# Mutating a nanobody against a Vibrio DUF6817 protein

A lone tryptophan stood out at this binding site, the only aromatic residue on a mostly helical surface rich in charged side chains. It belonged to the target, a DUF6817 domain-containing protein from Vibrio. The binder was a nanobody (VHH) of 114 residues.

Target sequence: MDKNKVYGRHHTSHLVHTAKILSDNGCNAATVVAGALHSLYDDAPMYGNKGANYNDRDTIIDIVGRDVEQLIFLYSKVHTARDFKQISSNDGGFVIHTENGDILLSDSELNCLADILLSDMIEQIVWCVDHKKLFTIEEAQEHLAKLVEVSQYATLSIRQLFDRYWKMSCAQA

Starting nanobody: QVQLVESGGGLVQVGGSLRLSCVVSGSSYSLIMMGWYRQAPGKRREMVADIYSSGDIDYAGSVKGRFTISRDNAKKTSYLQMNNVKPEDTGVYYCRLLREGDYWGQGTQVTVSS

Structure prediction before any mutation:
């Protein structure tokens, strides 16, 4: 049996559901596709899927387009809630100060990355709550609490989605 | 109602130390996150440090290694120990509490002088 199936979850299922959250909440096509592929560069091999490395970027651009590939690449560099707590603004954009170096972002790129990160994490948190052995409500609440800062950079629909889950977690705890 | 009271601000010499305290009153439930934020003149309010009920801590890169956040759950108090302060640490420091709502203190001024 595939090791990635031992606990009833395939990584591909997570990726598809992340993209569905983004699509259902009105995110543009580039963001939705980037959400489906958000782990392409670094995380996919860990889950037993074929991935890519940064030498493959031109090939990936040819397949999915420059805008999609750019979001996937940026997400491989900026993919934790902590990264969003280290933002400074400059004329015409933002700088995220990560442990792997500074990342320059346009307003639009920042919004898309926040949308992808929130959808990625909400999908995992909800799944882990539904499969009781992984998260208690209190653990889910703490994970959502860490995303509060990210939510202020998200598009309105994704921020409203986050707020609904946050409110639900507080009501049940 | 929930109230957050900061104390310990003031004037401090470059390279010196200062300890800020924030006492939460009016809360009977667990405090998910207690944090410290600061705002320098003409700048946005920025995170300095967050401490979660699990013990997880996040620091701003500009203060890591110099500042230490801690909490005393029995006293419903968070502390920010500021060591080796720099002129860029000058600003108003706000206590933040996250539970079912997002609560902020009134702020305490910290001024770093040469």
């Amino acid at each position: 049996m595939d090791k990635n199936k031992v606990y009833g979850r395939h990584h591909t299922s997570h990726l598809v559901h992340t993209a569905k959250i983004l699509s259902d909440n009105g995110c543009n096509a580039a963001t939705v596709v980037a959400g489906a592929l958000h782990s392409l560069y670094d995380d996919a091999p860990m889950y037993g899927n074929k991935g890519a490395n940064y030498n493959d970027r031109d090939t990936i651009i040819d397949i999915v387009g420059r805008d999609v590939e750019q979001l996937i690449f940026l997400y491989s560099k900026v993919h934790t809630a902590r990264d969003f707590k280290q933002i400074s603004s400059n004329d015409g954009g933002f700088v995220i100060h990560t442990e792997n170096g500074d990342i320059l972002l346009s307003d639009s790129e920042l919004n898309c990355l926040a949308d992808i990160l929130l959808s990625d994490m909400i999908e995992q948190i909800v799944w882990c709550v539904d499969h009781k052995k992984l998260f208690t409500i209190e653990e889910a609440q703490e994970h959502l609490a860490k995303l509060v800062e990210v939510s202020q950079y998200a598009t309105l629909s994704i921020r409203q989605l986050f707020d609904r889950y946050w409110k639900m977690s507080c009501a049940q705890a | 109602q929930v109230q957050l009271v900061e104390s310990g601000g003031g004037l401090v010499q470059v390279g010196g130390s200062l300890r800020l305290s924030c006492v939460v009153s009016g809360s009977s439930y667990s405090l998910i996150m207690m944090g410290w934020y600061r705002q320098a003149p003409g700048k946005r309010r920025e995170m300095v440090a967050d401490i979660y009920s699990s013990g997880d801590i996040d620091y701003a890169g500009s203060v890591k290694g110099r500042f230490t956040i801690s909490r005393d759950n029995a006293k419903k108090t968070s502390y920010l120990q500021m060591n080796n302060v720099k002129p860029e640490d000058t600003g108003v420091y706000y206590c933040r509490l996250l539970r079912e709502g997002d609560y902020w203190g009134q702020g305490t001024q910290v001024t770093v002088s040469s």

Every verdict on binding here was computed from predicted structures, and nothing was measured. Each mutant was made from the best design so far, called the template, and compared with it. Residues are numbered sequentially along each chain, without an antibody numbering scheme.

1. Y59W enlarged a CDR2 tyrosine whose backbone formed a hydrogen bond with the target's R82. The model suggested that the mutation left affinity higher than before, and this mutant became the template. The tryptophan only grazed R82 and the hydrogen bond was gone, so the contacts did not explain the gain.

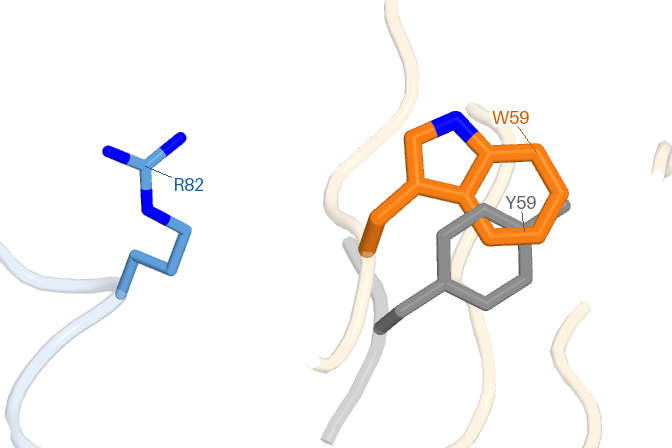
Y59W beside target R82, with the old side chain in gray, the new one in orange and the target residue in blue. The close-ups each come from a single predicted structure, whose polar contacts are dashed; the description keeps to bonds found in a majority of the models.

2. S53H replaced a CDR2 serine that was hydrogen-bonded to the target's E142. The mutant was predicted to bind no differently, so the template kept its serine. Histidine made only faint contact with E142, which suggested that this particular hydrogen bond was dispensable.

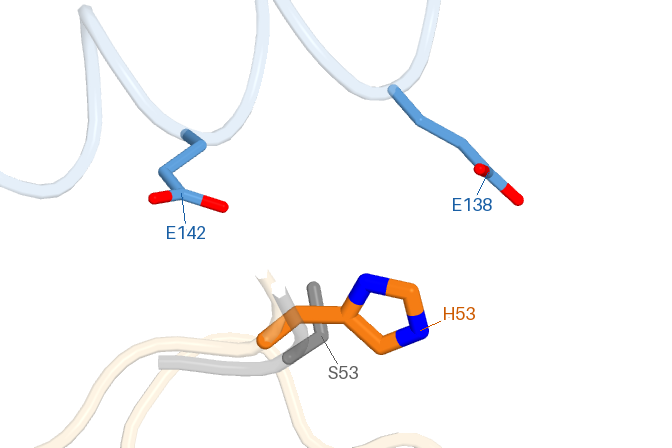
S53H with target residues E138 and E142.

3. S30R put a long, positive side chain in CDR1, where serine had no lasting contact with the target. After this mutation, the binder showed a predicted gain in affinity, and R30 was carried forward. The arginine rested against the target's E138 and formed a hydrogen bond with Q141. Its reach probably extended the interface, and its charge would suit the nearby glutamate.

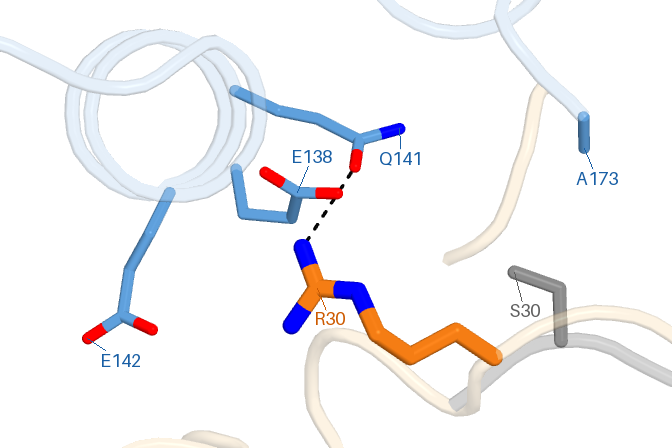
S30R with target residues E138, Q141, E142 and A173.

4. D58S removed a CDR2 aspartate that lay against the target's R82 and formed a salt bridge with K85. Our calculations indicated that the mutation disfavored complex formation, and it was dropped. Serine made no consistent target contact, and the backbone of binder G61 lost its hydrogen bond to target Q86. The likely cost was giving up an attraction to this basic patch with nothing in return.

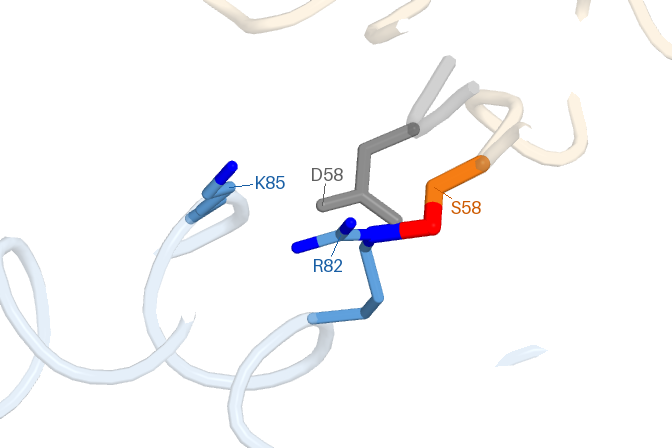
D58S with target residues R82 and K85.

5. W59G stripped the side chain from the recently added CDR2 tryptophan, which brushed the target's R82 and Q86. In this binder, the mutation had essentially no effect on predicted binding, and W59 stayed. Glycine just reached Q86, while binder R30 gained a hydrogen bond to the backbone of target E138. The large ring was apparently not needed to maintain the earlier gain.

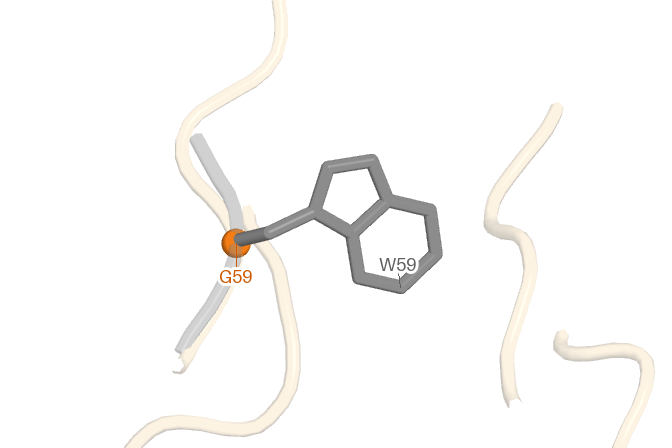
W59G, with no target residue near enough to be drawn.

6. Y52T shortened a CDR2 tyrosine that formed a hydrogen bond with the target's K85 and lay across E142, A145 and K146. The model put affinity far below that of the template, which was retained. Threonine bonded to E142 and still touched K146, but no longer engaged K85 or A145. Among other shifts, the binder's S54 and G61 lost backbone hydrogen bonds, while its I57 gained one to target R82. A small side chain probably could not span the surface that the ring had covered.

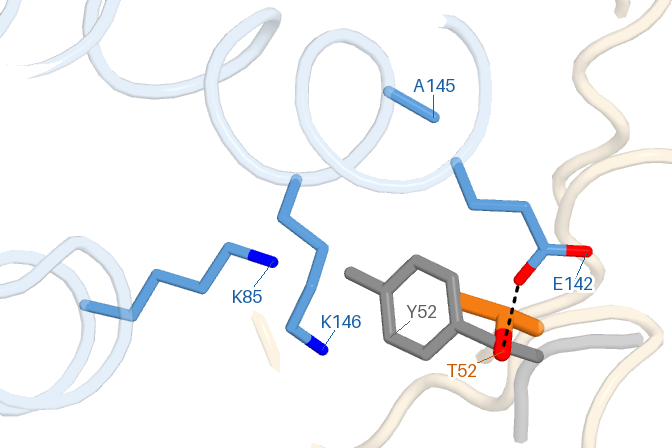
Y52T with target residues K85, E142, A145 and K146.

7. E100D trimmed one carbon from a CDR3 glutamate that sat against the target's C170 and made a hydrogen bond from its backbone to W166, the site's tryptophan. The computed verdict was about equal binding, so E100 remained. Aspartate kept the C170 contact but lost the hydrogen bond. That bond seemed to matter little, at least while the side chain stayed acidic.

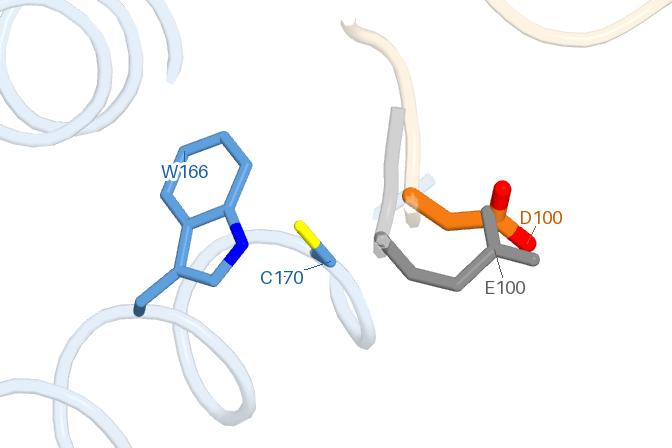
E100D with target residues W166 and C170.

8. D56E lengthened a CDR2 aspartate that formed a salt bridge with the target's K146 while sitting near the like-charged E142. Afterward, the binder's expected affinity was on a par with the template's, and the mutation was not kept. Glutamate had the same two neighbors, so the balance of attraction and repulsion had presumably changed little.

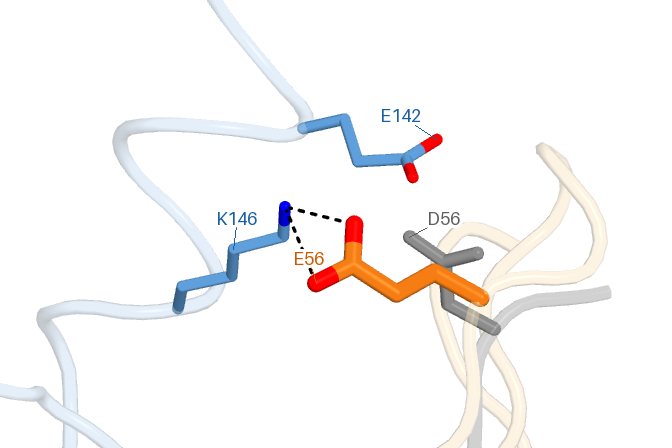
D56E with target residues E142 and K146.

9. S54W placed a bulky ring in CDR2, where serine had made hydrogen bonds to the target's E142 through both its backbone and its side chain. By our calculations, complex formation became less favorable, and the template stood. Tryptophan leaned on E142 without either bond, and the binder's Y52 and S53 lost their own interactions with that glutamate. The ring probably disturbed a close polar fit, which new contacts from binder D56 and D58 to target K146 did not make up for.

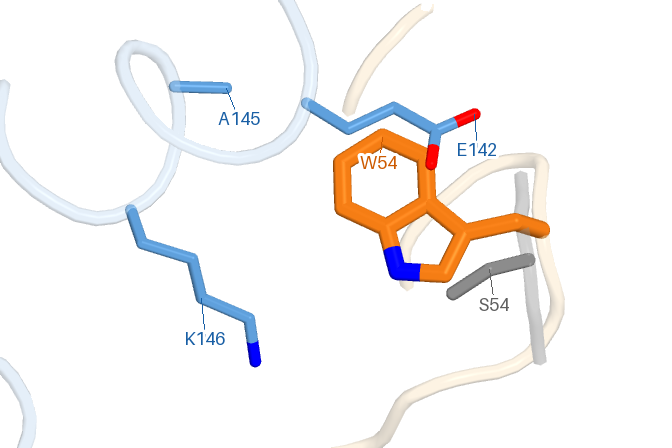
S54W with target residues E142, A145 and K146.

10. D58Y returned to the CDR2 aspartate that touched the target's R82 and paired with K85. Introducing tyrosine made no real difference to modelled binding, so D58 stayed. The ring lay against R82, K85 and K146, and this broader contact may have compensated for the missing salt bridge as serine could not. The bond from binder G61 to target Q86 vanished here too, so its loss alone was unlikely to explain the D58S result.

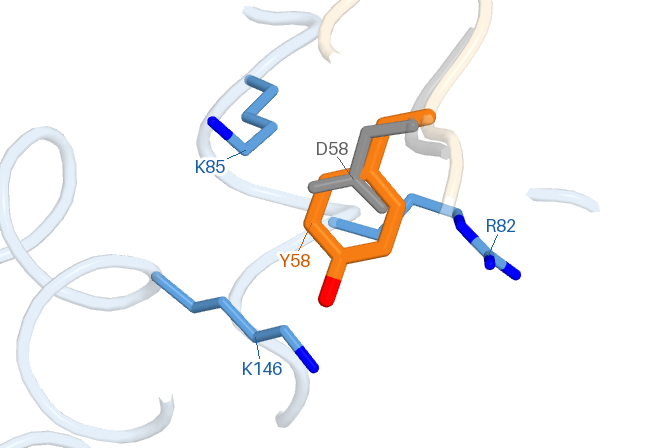
D58Y with target residues R82, K85 and K146.

11. R99L put a hydrophobic residue in place of a CDR3 arginine that only skimmed the target's W166 and C170. The model pointed to higher affinity than before, and the mutant became the new template. Leucine touched the same residues just as lightly, so the contacts offered no clear reason. An uncharged side chain may simply have been more comfortable near this nonpolar part of the site.

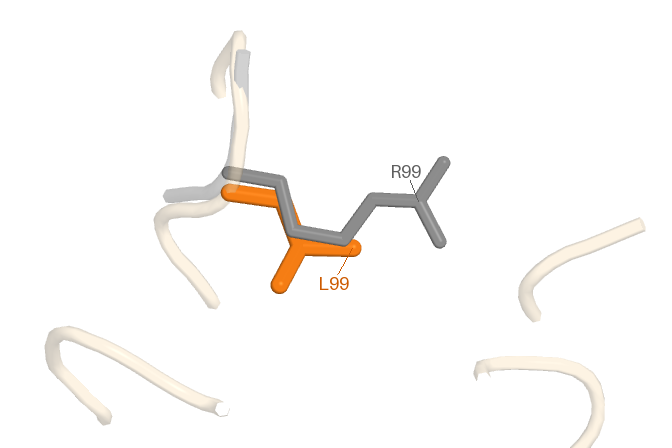
R99L, with no target residue close enough to appear.

12. W59G was tried again, now alongside L99, with the CDR2 tryptophan still in glancing contact with the target's R82 and Q86. The prediction was for much the same binding, and the template kept W59. This time glycine lightly touched R82. The repeat supported the idea that the side chain at position 59 bore little of the interface directly.

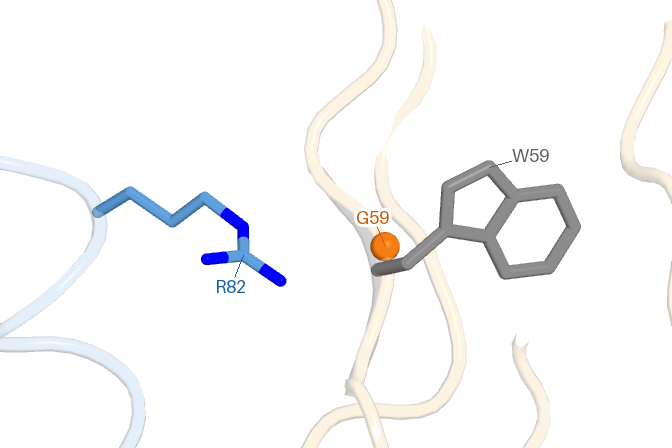
W59G with target residue R82.

13. L98R introduced a charge at a CDR3 leucine that nestled against the target's A145 and W166. With this mutation, the binder showed a predicted loss in affinity, so L98 was retained. Arginine kept both contacts, reached V148, bonded to the backbone of A145 and formed a salt bridge with E149. However, binder Y52 lost its contact with A145, and binder D102 now sat near the like-charged E149. These shifts, along with the cost of placing a charge against a nonpolar patch, may have outweighed the added contacts.

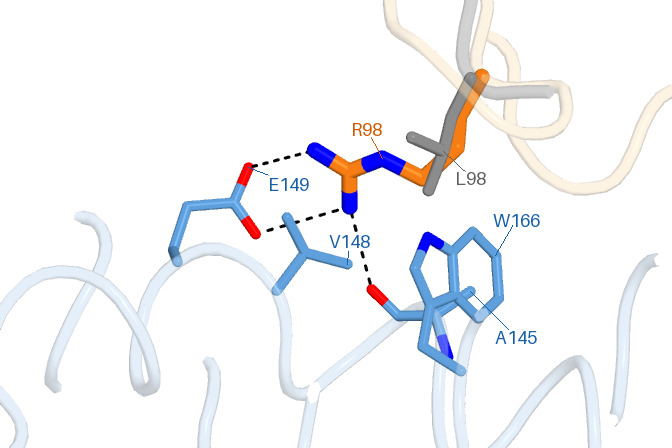
L98R with target residues A145, V148, E149 and W166.

14. E100L substituted leucine for the CDR3 glutamate that touched the target's C170 and bonded through its backbone to W166. Our calculations indicated that this strongly disfavored complex formation, and the mutant was discarded. The model could not place it reliably on the target, leaving no new contacts to interpret. Since aspartate had been tolerated, charge or polarity probably mattered here, although E100 had shown no salt bridge to the target.

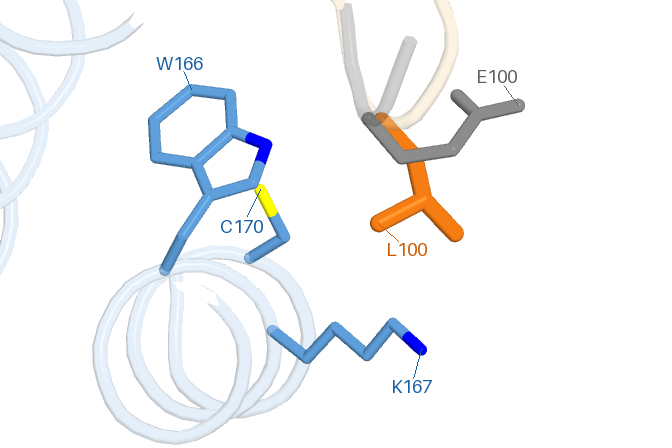
E100L with target residues W166, K167 and C170.

15. Y52L put a nonaromatic, hydrophobic side chain in place of the CDR2 tyrosine that bonded to the target's K85 and covered E142, A145 and K146. In this binder, the mutation severely impaired predicted binding, and the template was unchanged. No trustworthy arrangement of the complex emerged. Hydrophobicity alone was apparently no substitute for tyrosine's flat ring and hydroxyl group.

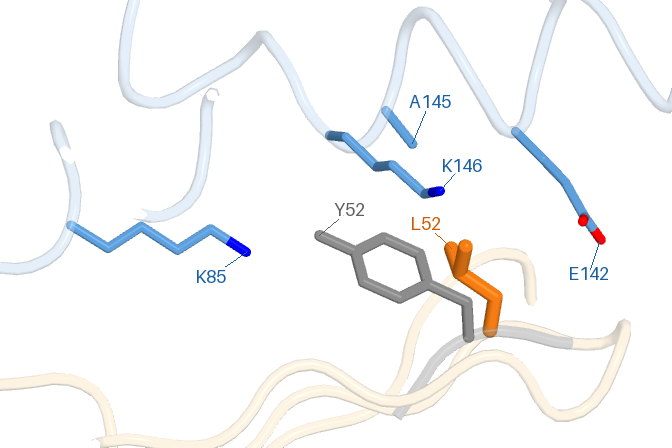
Y52L with target residues K85, E142, A145 and K146.

16. S54E brought a negative charge to the CDR2 position where serine's backbone and hydroxyl both bonded to the target's E142. The model suggested far lower affinity than before, so S54 stayed. The new glutamate formed a salt bridge with target K146 but pressed against E142 without the old hydrogen bonds, and binder R30 lost contact with target E138. As with tryptophan, losing serine's close fit probably hurt, and repulsion between the two acids likely deepened the loss.

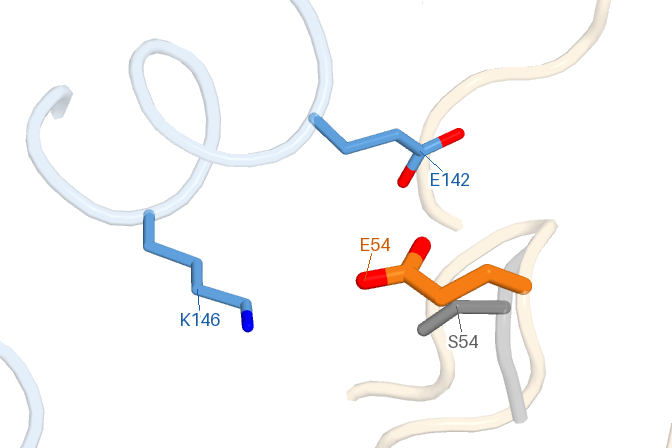
S54E with target residues E142 and K146.

17. Y52I placed a branched hydrophobic residue at the CDR2 tyrosine that linked the target's K85 with E142, A145 and K146. The mutant was predicted to bind far worse and was set aside. Its position on the target was too uncertain for contacts to be assigned. Together with threonine and leucine, it pointed to a need for tyrosine's ring, its far-reaching hydroxyl or both, though no mutant separated the two.

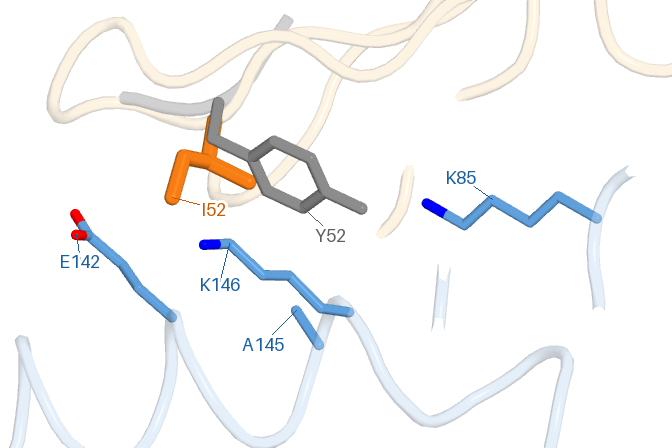
Y52I with target residues K85, E142, A145 and K146.

The best design overall was mutant 11, which carried S30R, Y59W and R99L. It was predicted to bind far better than the starting nanobody, with moderate confidence in the modelled interface.

Final nanobody: QVQLVESGGGLVQVGGSLRLSCVVSGSSYRLIMMGWYRQAPGKRREMVADIYSSGDIDWAGSVKGRFTISRDNAKKTSYLQMNNVKPEDTGVYYCRLLLEGDYWGQGTQVTVSS

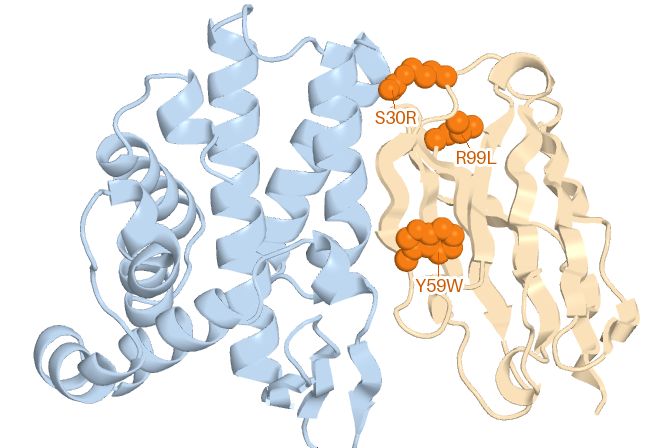
The whole final complex, with the target in pale blue, the binder in pale orange and the side chains changed by S30R, Y59W and R99L as orange spheres.

For this target, the predictions favored a binder anchored by CDR2. Tyrosine at position 52 spanned the target's K85, E142, A145 and K146, while a small serine at 54 bonded to E142. Position 58 needed a side chain able to engage the target's R82 and K85, whether through aspartate's charge or tyrosine's broad face. There was more latitude at 53, which accepted histidine, and at 56, which took either acid. Tryptophan did better than tyrosine at 59, but glycine matched it, so size was probably not the reason.

Outside CDR2, the predictions favored arginine at 30, reaching toward the target's E138 and Q141. Near the target's W166, they preferred leucine to arginine at both 98 and 99, and an acidic residue at 100. The binder's D50 and R96 formed salt bridges with the target's K85 and E149, respectively, but were never mutated, so their importance remained untested. The changes to avoid, according to the predictions, were smaller nonaromatic residues at 52, bulk or negative charge at 54, a small neutral residue at 58, arginine at 98 and a hydrophobic side chain such as leucine at 100.